# A Greasy Strand Ringed by Charge: Notes on a Four-Helix Minibinder

The target is a DUF3783 domain-containing protein from a Christensenellaceae bacterium. The site mixes two kinds of surface. Its middle is a strand and a helix face rich in leucine, alanine and methionine, which calls for nonpolar side chains. Around that lie lysines, an arginine, a glutamine, a polar loop, and a helix bearing aromatic residues and a glutamate. A binder has to cover the greasy part without leaving the charged rim poorly matched.

Structures and binding outcomes alike are computed here, not measured; whether any of these designs binds in reality is unknown.

Target sequence: MQAKLLCYNLTGDRARFVNALCAEMNIDMQMVDKSEYSKPLSELLGFDTQADIKYTGEGLTDEMLVLCFFTQDMLKNFLTAFRQNGVKPVALKAMLTEHNFEWSSLELYKDLKQEHEYFSKNKQGNA

Starting binder, 92 residues: SYEAVKSELLSFFLSYLDELDEEELDELFEIMDEIAEEVVERLEEKGDDADDPKAIKKELKKVYKEFVKESKYLSVKEVKILRALFFEVLSQ

Backbone model:
């Protein structure tokens, strides 16, 4: 299965970097439009086809990446490429799992945002 | 299963791996593989379900503490990341 990267709210130099990196690594990069935020991840990946229900609100405003079908070597190379090129990494990242395969992007974002805020406070407290 | 445990570990750690270089990631991934293998082995010996997130969490806590104490080669950065992530897992 070809690796796929679902991208949210990437713009400017970071989007260009990610696009170039994905092309180099043969990763299928997909920008997820906000109208699709309520769709299950499985539908975004083409495993299921449902009626078009457009999301028009706000609720996912941060940069986010969902890494799908990555091998461990690909994950390593992807993560280290940001540091090697002096590019600030995207803070909210998740891997596609059996647990979140049918979650919407909004559900995943809410989960990641809570974890990120919690660990950011603990990291500051431990510094 | 081994894949279920490894998937849970990677999912918890992914956002915190950004600060590691290639060598640190290699070492951490090897450690995660060893932890996952040990967790699955212990769960199977007990007859517990290796796909049950609560059973996985319980054994991860035990195996992680033992592994970190025995490993003299983890960087200070890797230890901080692992402790922060395991604190989150253990507090849920």
């Amino acid at each position: 299965m070809q690796a796929k990267l679902l991208c949210y709210n990437l713009t400017g130099d970071r989007a260009r970097f990610v696009n170039a990196l994905c092309a180099e690594m043969n990763i299928d990069m997909q920008m997820v439009d906000k109208s699709e935020y309520s769709k299950p991840l499985s539908e975004l990946l083409g495993f299921d086809t449902q009626a078009d229900i457009k999301y028009t609100g706000e609720g996912l405003t941060d940069e986010m990446l969902v890494l799908c079908f990555f091998t461990q070597d690909m994950l390593k190379n992807f993560l280290t490429a940001f540091r090697q090129n002096g590019v600030k990494p995207v803070a909210l990242k998740a891997m596609l799992t059996e647990h979140n395969f049918e979650w919407s992007s909004l559900e995943l974002y809410k989960d990641l945002k809570q974890e990120h805020e919690y660990f950011s406070k603990n990291k500051q407290g431990n510094a | 299963s081994y894949e279920a445990v490894k998937s849970e570990l990677l999912s918890f750690f992914l956002s915190y791996l950004d600060e590691l270089d290639e060598e640190e990631l290699d070492e951490l991934f090897e450690i995660m593989d060893e932890i996952a293998e040990e967790v699955v082995e212990r769960l199977e010996e007990k007859g517990d379900d290796a796909d049950d997130p609560k059973a996985i969490k319980k054994e991860l806590k035990k195996v992680y503490k033992e592994f970190v104490k025995e490993s003299k080669y983890l960087s200070v950065k890797e230890v901080k990341i692992l402790r922060a992530l395991f604190f989150e897992v253990l507090s849920q």

In the starting model, helix 1 of the binder does most of the central work. Its Leu10 and Leu14 pack on target residues including Leu75 and Met95. In the loop that follows, binder Asp18 forms a salt bridge with target Lys93. On helix 2, Glu22 and Asp26 pair with target Lys76, and Phe29 packs close by. Helix 4 leans on target Phe119. Each step below is compared with the current parent, which changes only when a variant is predicted to do better.

## Lys6Leu and Ser7Thr

Applied to the parent, this pair of helix 1 mutations is predicted to be binding-neutral, and the parent stays. Lys6 hydrogen-bonds to target Gln72, whereas Leu6 only grazes it. Ser7 makes slight contact with target Thr97, and Thr7 packs against it properly. A lost polar contact and a small gain in packing may roughly cancel.

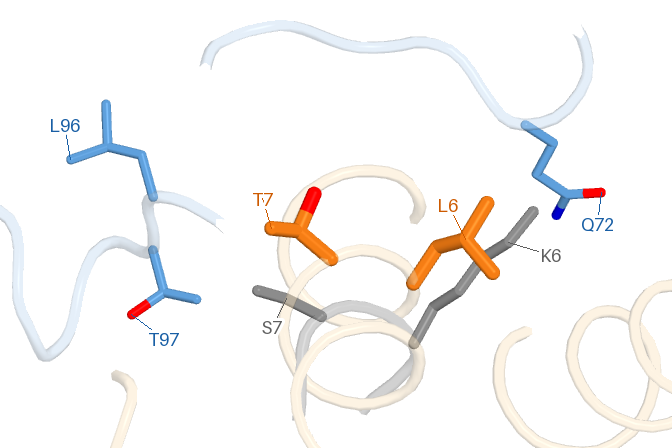
Close-up of Lys6Leu and Ser7Thr near target Gln72, Leu96 and Thr97, with the old side chains in gray, the new ones in orange and the target in blue. Only one of the repeated predictions is pictured each time, with dashes for its possible hydrogen bonds; some don't hold up in repeat predictions, and the text doesn't count them.

## Ser7Ile, Ser11His, Phe29Leu and Gln92Asn

The modelled grip of this variant on the target tightens, and it becomes the new parent. On helix 1, Ile7 packs on target Thr97, and His11 packs on Ala94, Met95 and Thr97 while hydrogen-bonding to the backbone of Met95. On helix 2, Leu29 keeps Gln72 and Lys76 but gives up Leu75. Residue 92, at the chain's end, has no steady contact before or after. Elsewhere, Glu8 now packs on Thr97 and the backbone of Leu20 hydrogen-bonds to Arg83, while Glu22 loses its salt bridge with Lys76 and Glu88 its packing on Tyr118. The larger side chains at 7 and 11 probably cover surface that the serines left open, though four mutations arrive together and none can be credited alone.

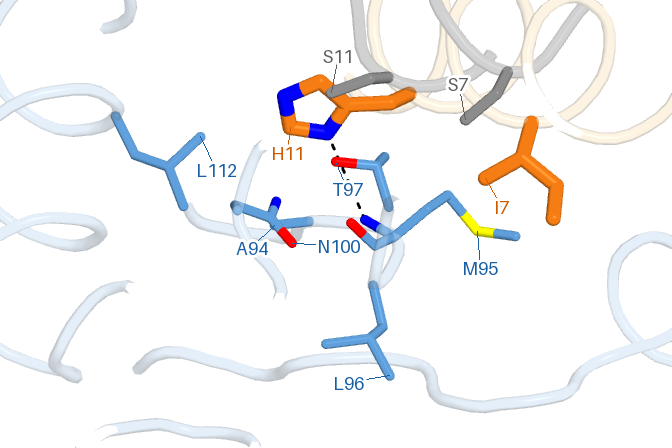
Close-up of Ser7Ile and Ser11His beside target Ala94, Met95, Leu96, Thr97, Asn100 and Leu112.

## Glu19Asp and Glu88Asn

For this variant, binding to the target probably persists unchanged, by the model's estimate, and the parent stays. In the loop after helix 1, Glu19 has a salt bridge with target Lys123 that the shorter Asp19 does not keep. On helix 4, Glu88 touches Phe119 only lightly, while Asn88 packs on target Glu115. An uncharged side chain may sit more easily beside that glutamate, offsetting the lost salt bridge.

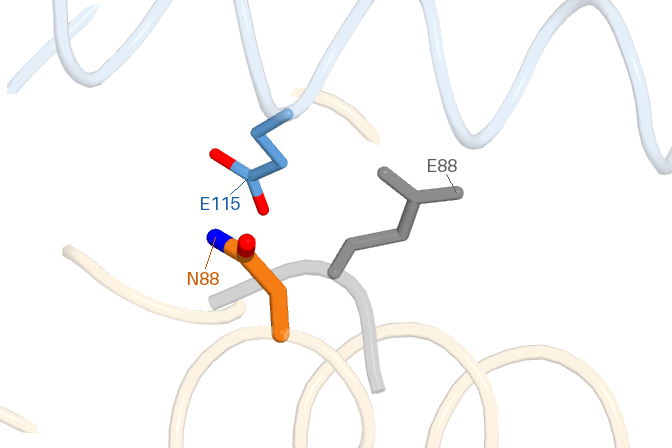
Close-up of Glu88Asn near target Glu115, with the old binder laid onto the new pose.

## Phe12Leu, Glu22Ala, Asp26Leu and Leu29Val

If the binder takes on these four mutations, its engagement with the target will likely be severely impaired; the parent stays. The model no longer settles on a trustworthy placement, so there are no new contacts to read. In the parent, Phe12 on helix 1 lightly touches target Glu115. On helix 2, Glu22 sits near Lys76 and Gln84, Asp26 packs on Lys76 and forms a salt bridge with it, and Leu29 packs on Gln72 and Lys76. Removing negative charge opposite Lys76 is a plausible cause, but the four changes cannot be separated.

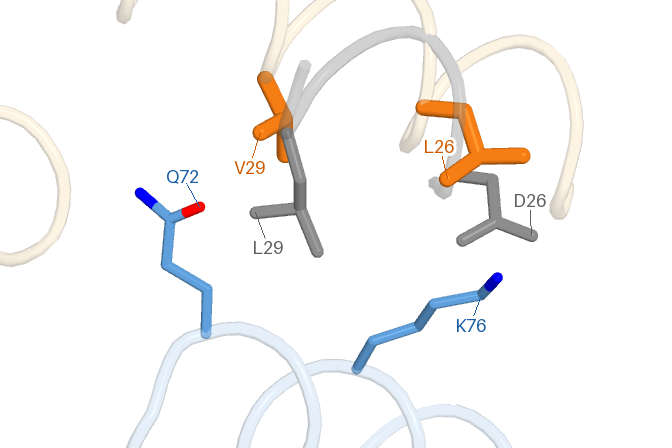
Close-up of Asp26Leu and Leu29Val near target Gln72 and Lys76.

## Ile7Tyr, Leu29Gln, Asp33Leu and Glu88Ala

These mutations, spread over helices 1, 2 and 4 of the binder, are predicted to weaken binding to the target drastically, and the parent stays. Again no dependable placement emerges. The parent has Ile7 on Thr97, Leu29 on Gln72 and Lys76, Asp33 hydrogen-bonded to Gln72, and Glu88 lightly against Phe119. Positions 29 and 33 swap polar for nonpolar character in opposite directions, which may spoil the match around Gln72, but the blame cannot be assigned.

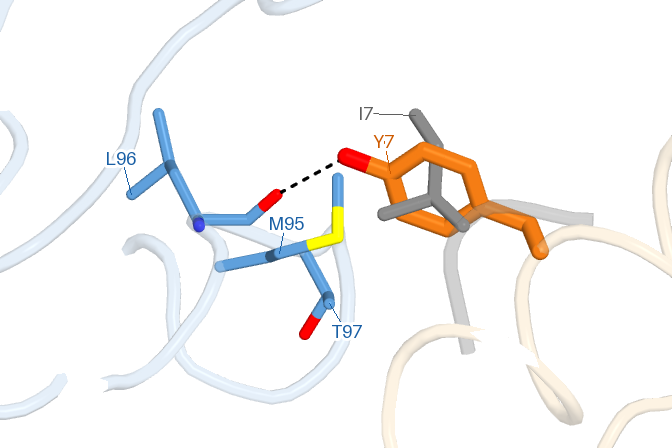
Close-up of Ile7Tyr beside target Met95, Leu96 and Thr97.

## Leu14Val, Asp33Lys, Glu88Met and Asn92Asp

What is modelled here is a four-part change, and it appears to leave binding to the target unaffected; the parent stays. Val14, on helix 1, keeps all of Leu14's partners: Leu75, Lys93, Ala94 and Met95. Lys33 gives up Asp33's hydrogen bond and merely brushes Gln72. Met88 packs on Glu115, Tyr118 and Phe119, and residue 92 remains without steady contact. Ser15 also gains hydrogen bonds to the backbone of Ala91 and Lys93, and Tyr16 one to the backbone of Glu115. The contacts do not explain why these gains bring no predicted benefit.

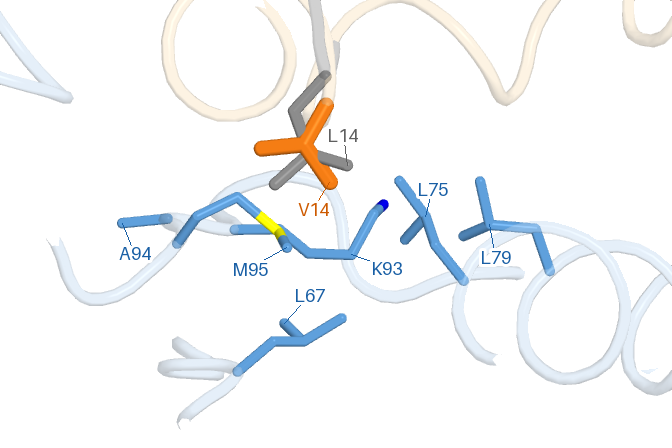
Close-up of Leu14Val among target Leu67, Leu75, Leu79, Lys93, Ala94 and Met95.

## Ser15Val and Glu88Tyr

Applied to the parent, this pair is predicted to be binding-neutral, and the parent stays. Ser15, on helix 1, has no steady partner, while Val15 packs on target Glu115 and Phe119. Tyr88, on helix 4, packs on the same two residues, where Glu88 has only a light touch on Phe119. Binder Lys80 also gains a hydrogen bond to the backbone of target Lys123. The interface looks fuller, yet nothing in the contacts says why the prediction does not move.

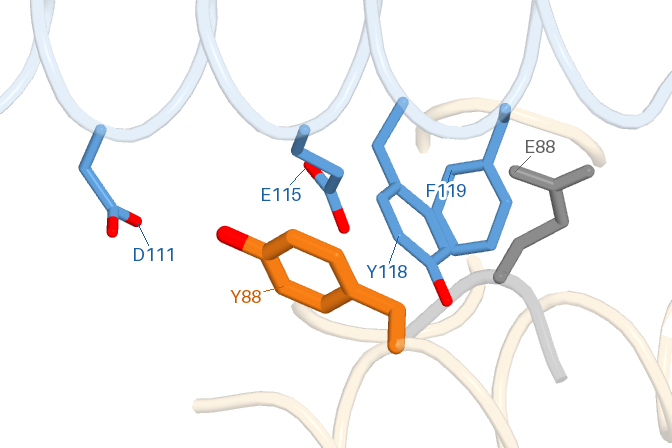
Close-up of Glu88Tyr near target Asp111, Glu115, Tyr118 and Phe119, with the old binder laid onto the new pose.

## Lys6Glu and Ile7Tyr

The predicted grip of this helix 1 variant on the target loosens, so the parent stays. No reliable placement is found. The parent's Lys6 just reaches Gln72, and its Ile7 packs on Thr97. Tyrosine is bulkier and more polar than isoleucine and may fit poorly here, but the reversed charge at position 6 changes at the same time.

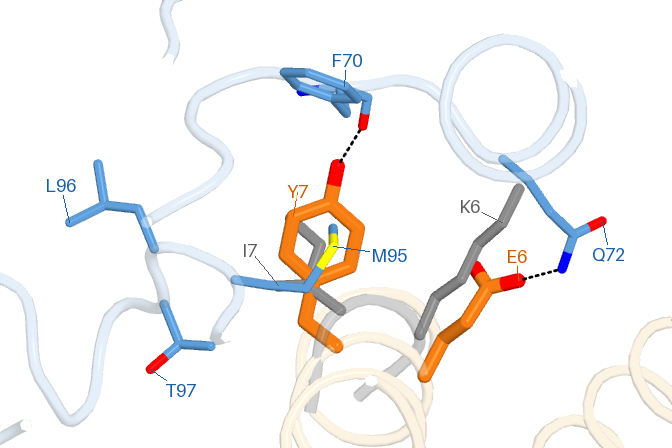
Close-up of Lys6Glu and Ile7Tyr near target Phe70, Gln72, Met95, Leu96 and Thr97.

## Lys6Ala, Asp26Asn, Asp33Phe and Pro53Thr

For this variant, predicted binding to the target probably deteriorates, and by a wide margin; the parent stays. The model finds no placement it can trust. What is at stake in the parent is Lys6's slight contact with Gln72, Asp26's packing and salt bridge with Lys76, Asp33's hydrogen bond to Gln72, and a light touch of Pro53, on helix 3, against His99. Asparagine is close to aspartate in size but uncharged, so it cannot keep the salt bridge. That may matter, though three other changes come with it.

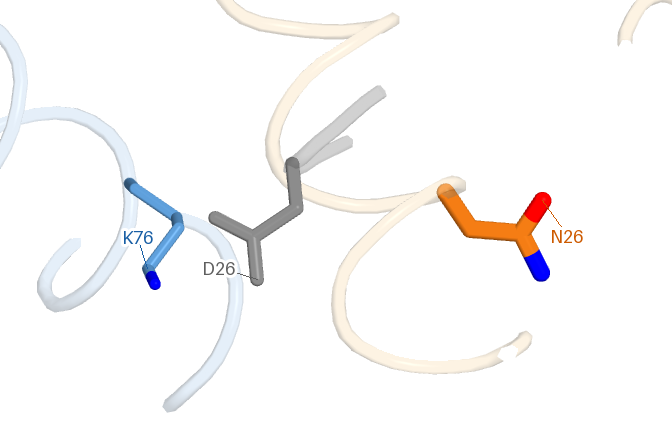
Close-up of Asp26Asn near target Lys76, with the variant laid onto the earlier design's pose.

## Glu8Gln and Asp51Ser

If the binder takes on these two mutations, its engagement with the target will likely be enhanced, and the variant becomes the new parent. Gln8, on helix 1, still packs on Thr97. Ser51, in the loop before helix 3, packs on target Glu98, which Asp51 only grazes. Nearby, Ala4 also packs on Glu98, Lys6 hydrogen-bonds to Gln72, and Glu88 packs on Phe119. Taking a negative charge away from Glu98 probably eases repulsion, although the two mutations are not tested apart.

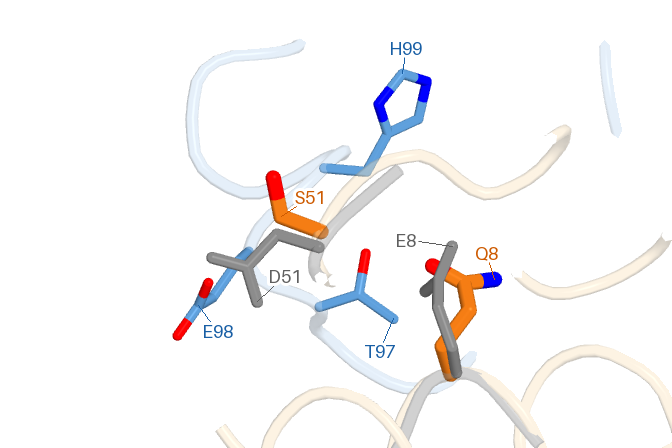
Close-up of Glu8Gln and Asp51Ser near target Thr97, Glu98 and His99.

## Leu25Met and Glu30His

These two helix 2 mutations in the binder are predicted to leave binding to the target as it is, and the parent stays. Leu25 packs on Lys76; Met25 does too, and adds Leu79 and Thr80. Glu30 has no steady partner, and His30 only skims Gln72. Glu22 also packs on Lys76 again. Methionine is nonpolar like leucine, so the character of the contact probably changes little.

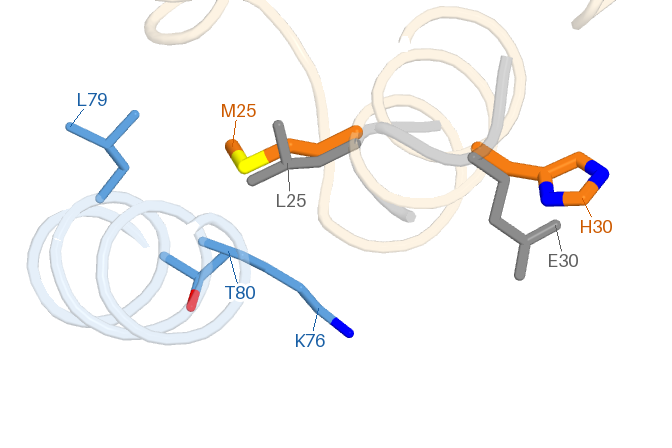
Close-up of Leu25Met and Glu30His near target Lys76, Leu79 and Thr80.

## His11Trp and Ser91Ile

What is modelled here is one change on helix 1 and one on helix 4, and together they appear to impair binding to the target badly; the parent stays. Trp11 still packs on Ala94 and Met95 and reaches Leu108 and Leu112, but it loses Thr97 and the hydrogen bond to the backbone of Met95. Ala4 comes away from Glu98, and Ile91 loses Ser91's faint contact with Tyr118. The added nonpolar packing probably does not repay the lost polar contact, though Ser91Ile may contribute.

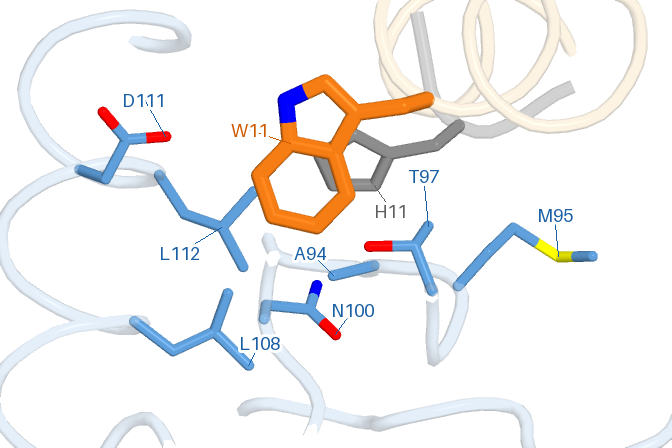
Close-up of His11Trp near target Ala94, Met95, Thr97, Asn100, Leu108, Asp111 and Leu112.

## Ile7Leu, Phe12Leu, Asp18Tyr and Glu88Ile

Applied to the parent, this set is predicted to disfavor binding, and the parent stays. The main change in contacts is in the loop after helix 1. Asp18 packs on Pro89, forms a salt bridge with Lys93, and hydrogen-bonds to Arg83 through its backbone; Tyr18 keeps Pro89 and adds Phe82 but loses the other two. Ile88 lets go of Phe119, and Leu17 of Leu79. Leu7 holds Met95 and Thr97 as Ile7 does, and Leu12 touches Glu115 as lightly as Phe12. Tyrosine has no negative charge to offer Lys93, which may be part of the cost.

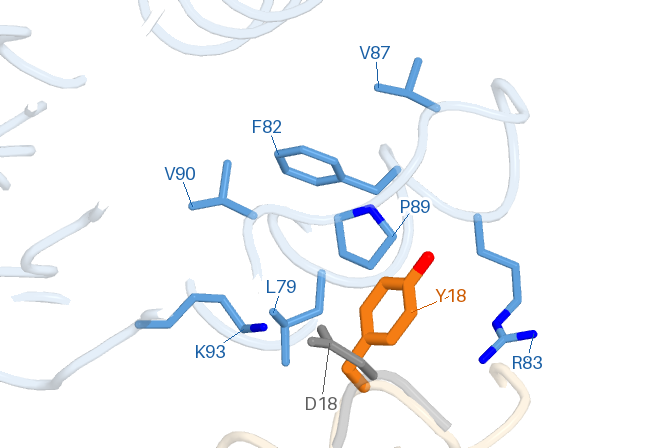
Close-up of Asp18Tyr near target Leu79, Phe82, Arg83, Val87, Pro89, Val90 and Lys93.

## Leu14Val and Lys54Glu

The grip of this variant on the target, as computed, neither tightens nor loosens, and the parent stays. Val14 keeps Lys93, Ala94 and Met95 but gives up Leu75, and neighboring Leu10 releases Met95. Ser15 gains hydrogen bonds to the backbone of Ala91 and Lys93. Residue 54, on helix 3, has no steady contact with either side chain. The new polar contacts may make up for the thinner packing.

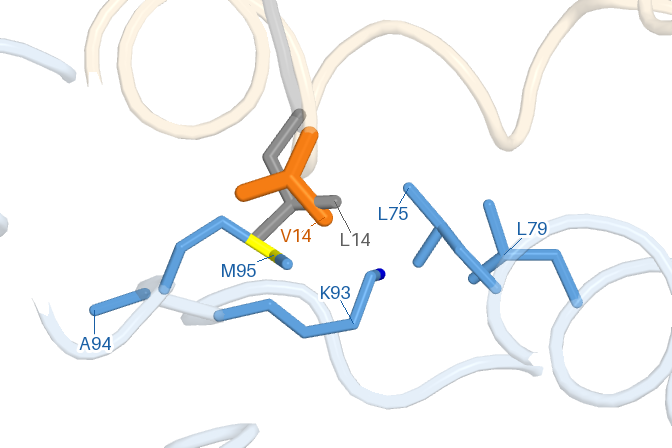
Close-up of Leu14Val near target Leu75, Leu79, Lys93, Ala94 and Met95.

## Lys6Glu and Glu30Arg

For this variant, binding to the target probably persists unchanged, again as a prediction, and the parent stays. Glu6 hydrogen-bonds to Gln72 just as Lys6 does, and Asp33 gains a hydrogen bond to the same residue. Position 30 has no steady contact before or after. Glutamine is polar but uncharged, so it can probably accept a partner of either charge.

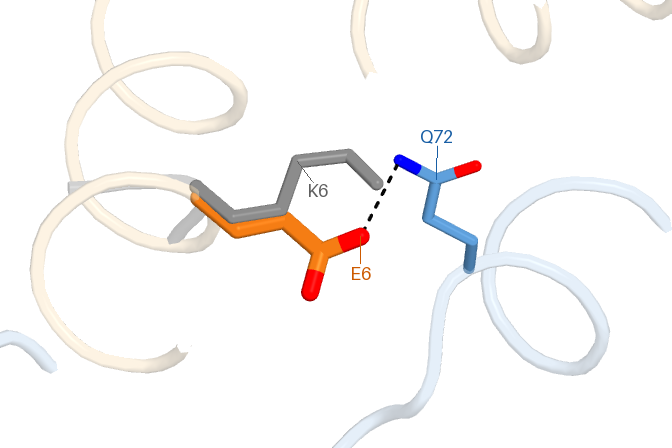
Close-up of Lys6Glu beside target Gln72.

## Leu14Trp, Asp21Asn, Leu29Ile and Asp33Glu

If the binder takes on these four mutations, its engagement with the target will likely be severely impaired, and the parent stays. No convincing placement results. In the parent, Leu14 packs on Leu75, Lys93, Ala94 and Met95, Leu29 packs on Gln72 and Lys76, and Asp21 and Asp33 lightly touch Arg83 and Gln72. Tryptophan is probably too large for a spot that takes leucine or valine, but the other three changes leave this unproven.

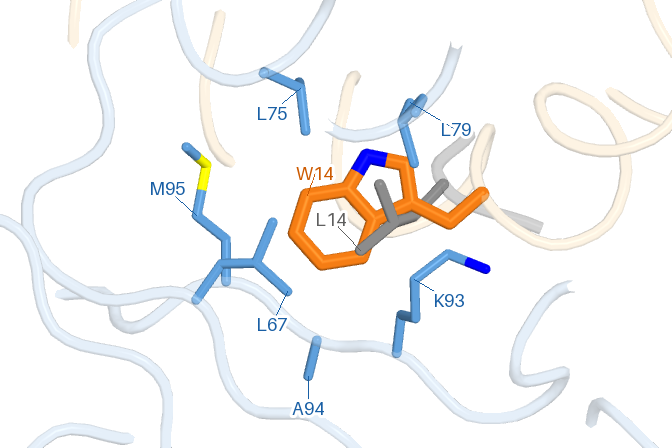
Close-up of Leu14Trp near target Leu67, Leu75, Leu79, Lys93, Ala94 and Met95.

## Leu14Thr and Leu90Met

These mutations, on helices 1 and 4 of the binder, are predicted to weaken binding to the target greatly, and the parent stays. Thr14 hydrogen-bonds to the backbone of Lys93 and still packs on Lys93 and Met95, but it loses Leu75 and Ala94. Lys6 packs on Gln72, while Ala4 drops Glu98 and Glu88 drops Phe119. Residue 90 has no steady target contact either way. Threonine is about the size of the tolerated valine, so its polarity is the likelier problem.

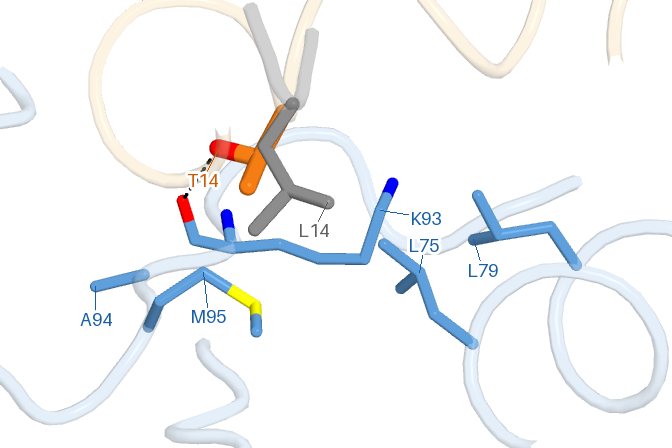
Close-up of Leu14Thr near target Leu75, Leu79, Lys93, Ala94 and Met95.

## Leu10Arg and Leu14Ile

What is modelled here is a pair of helix 1 mutations, and it appears to enhance binding to the target; the variant becomes the new parent. Arg10 keeps Leu10's packing on Leu75 and Met95 and adds Gln72. Ile14 packs on Leu67, Lys93 and Met95, giving up Leu75 and Ala94. Lys6 loses its hydrogen bond to Gln72. Arginine's long side chain can probably serve greasy and polar neighbors at once, but the share owed to each mutation is unknown.

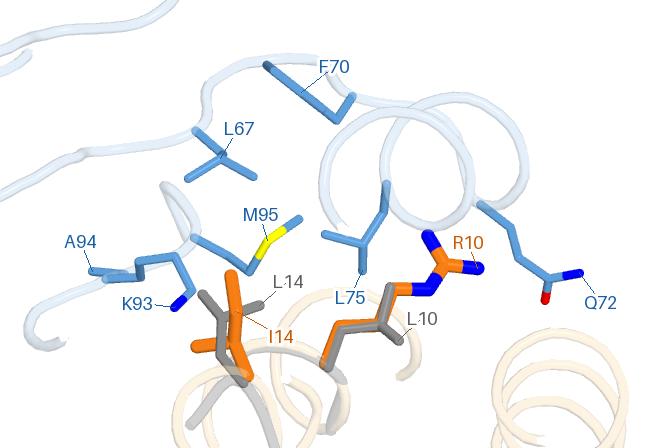
Close-up of Leu10Arg and Leu14Ile near target Leu67, Phe70, Gln72, Leu75, Lys93, Ala94 and Met95.

## The design that stands at the end

This last variant is the overall best, predicted to bind far better than the starting design. It carries Ser7Ile, Glu8Gln, Leu10Arg, Ser11His, Leu14Ile, Phe29Leu, Asp51Ser and Gln92Asn.

Final binder sequence: SYEAVKIQLRHFFISYLDELDEEELDELLEIMDEIAEEVVERLEEKGDDASDPKAIKKELKKVYKEFVKESKYLSVKEVKILRALFFEVLSN

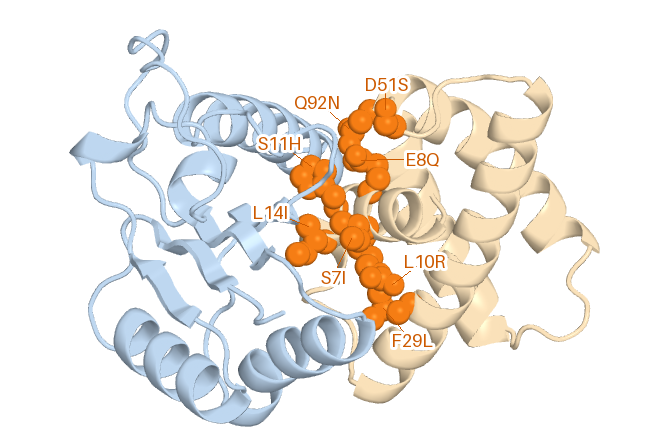
The whole final complex, with the target in pale blue, the binder in pale orange, and the side chains that differ from the start as orange spheres.

## What this target wants from a binder

The predictions favor a helix 1 that carries most of the interface. Position 14 faces the greasy strand and wants a medium-sized nonpolar side chain: leucine, valine and isoleucine all serve, while threonine and tryptophan appear only in variants predicted to fail badly. Position 7 suits isoleucine against Thr97; tyrosine sits in two losing sets, and leucine in one whose loss may lie elsewhere. Position 11 favors histidine, which combines packing with a hydrogen bond to the strand's backbone, over tryptophan. Position 10 appears to accept arginine, which spans Leu75, Met95 and Gln72.

Around the rim, charge matters. Aspartates at 18 and 26 answer Lys93 and Lys76, and every set that replaces either is predicted to lose, though never in isolation. Near Glu98, a small uncharged residue such as serine at 51 looks preferable to another acid. Leucine at 29 belongs to the best design, while valine, glutamine and isoleucine there occur only in losing company.

Other positions are more forgiving. Position 6 tolerates leucine or glutamate in predicted-neutral pairs, and position 88 takes asparagine, methionine or tyrosine without predicted gain or loss. Added contacts there are a poor guide: more packing on Phe119 does not by itself bring a better prediction. What to avoid, then, is bulk or polarity against the strand, and the loss of acids that face the target's lysines.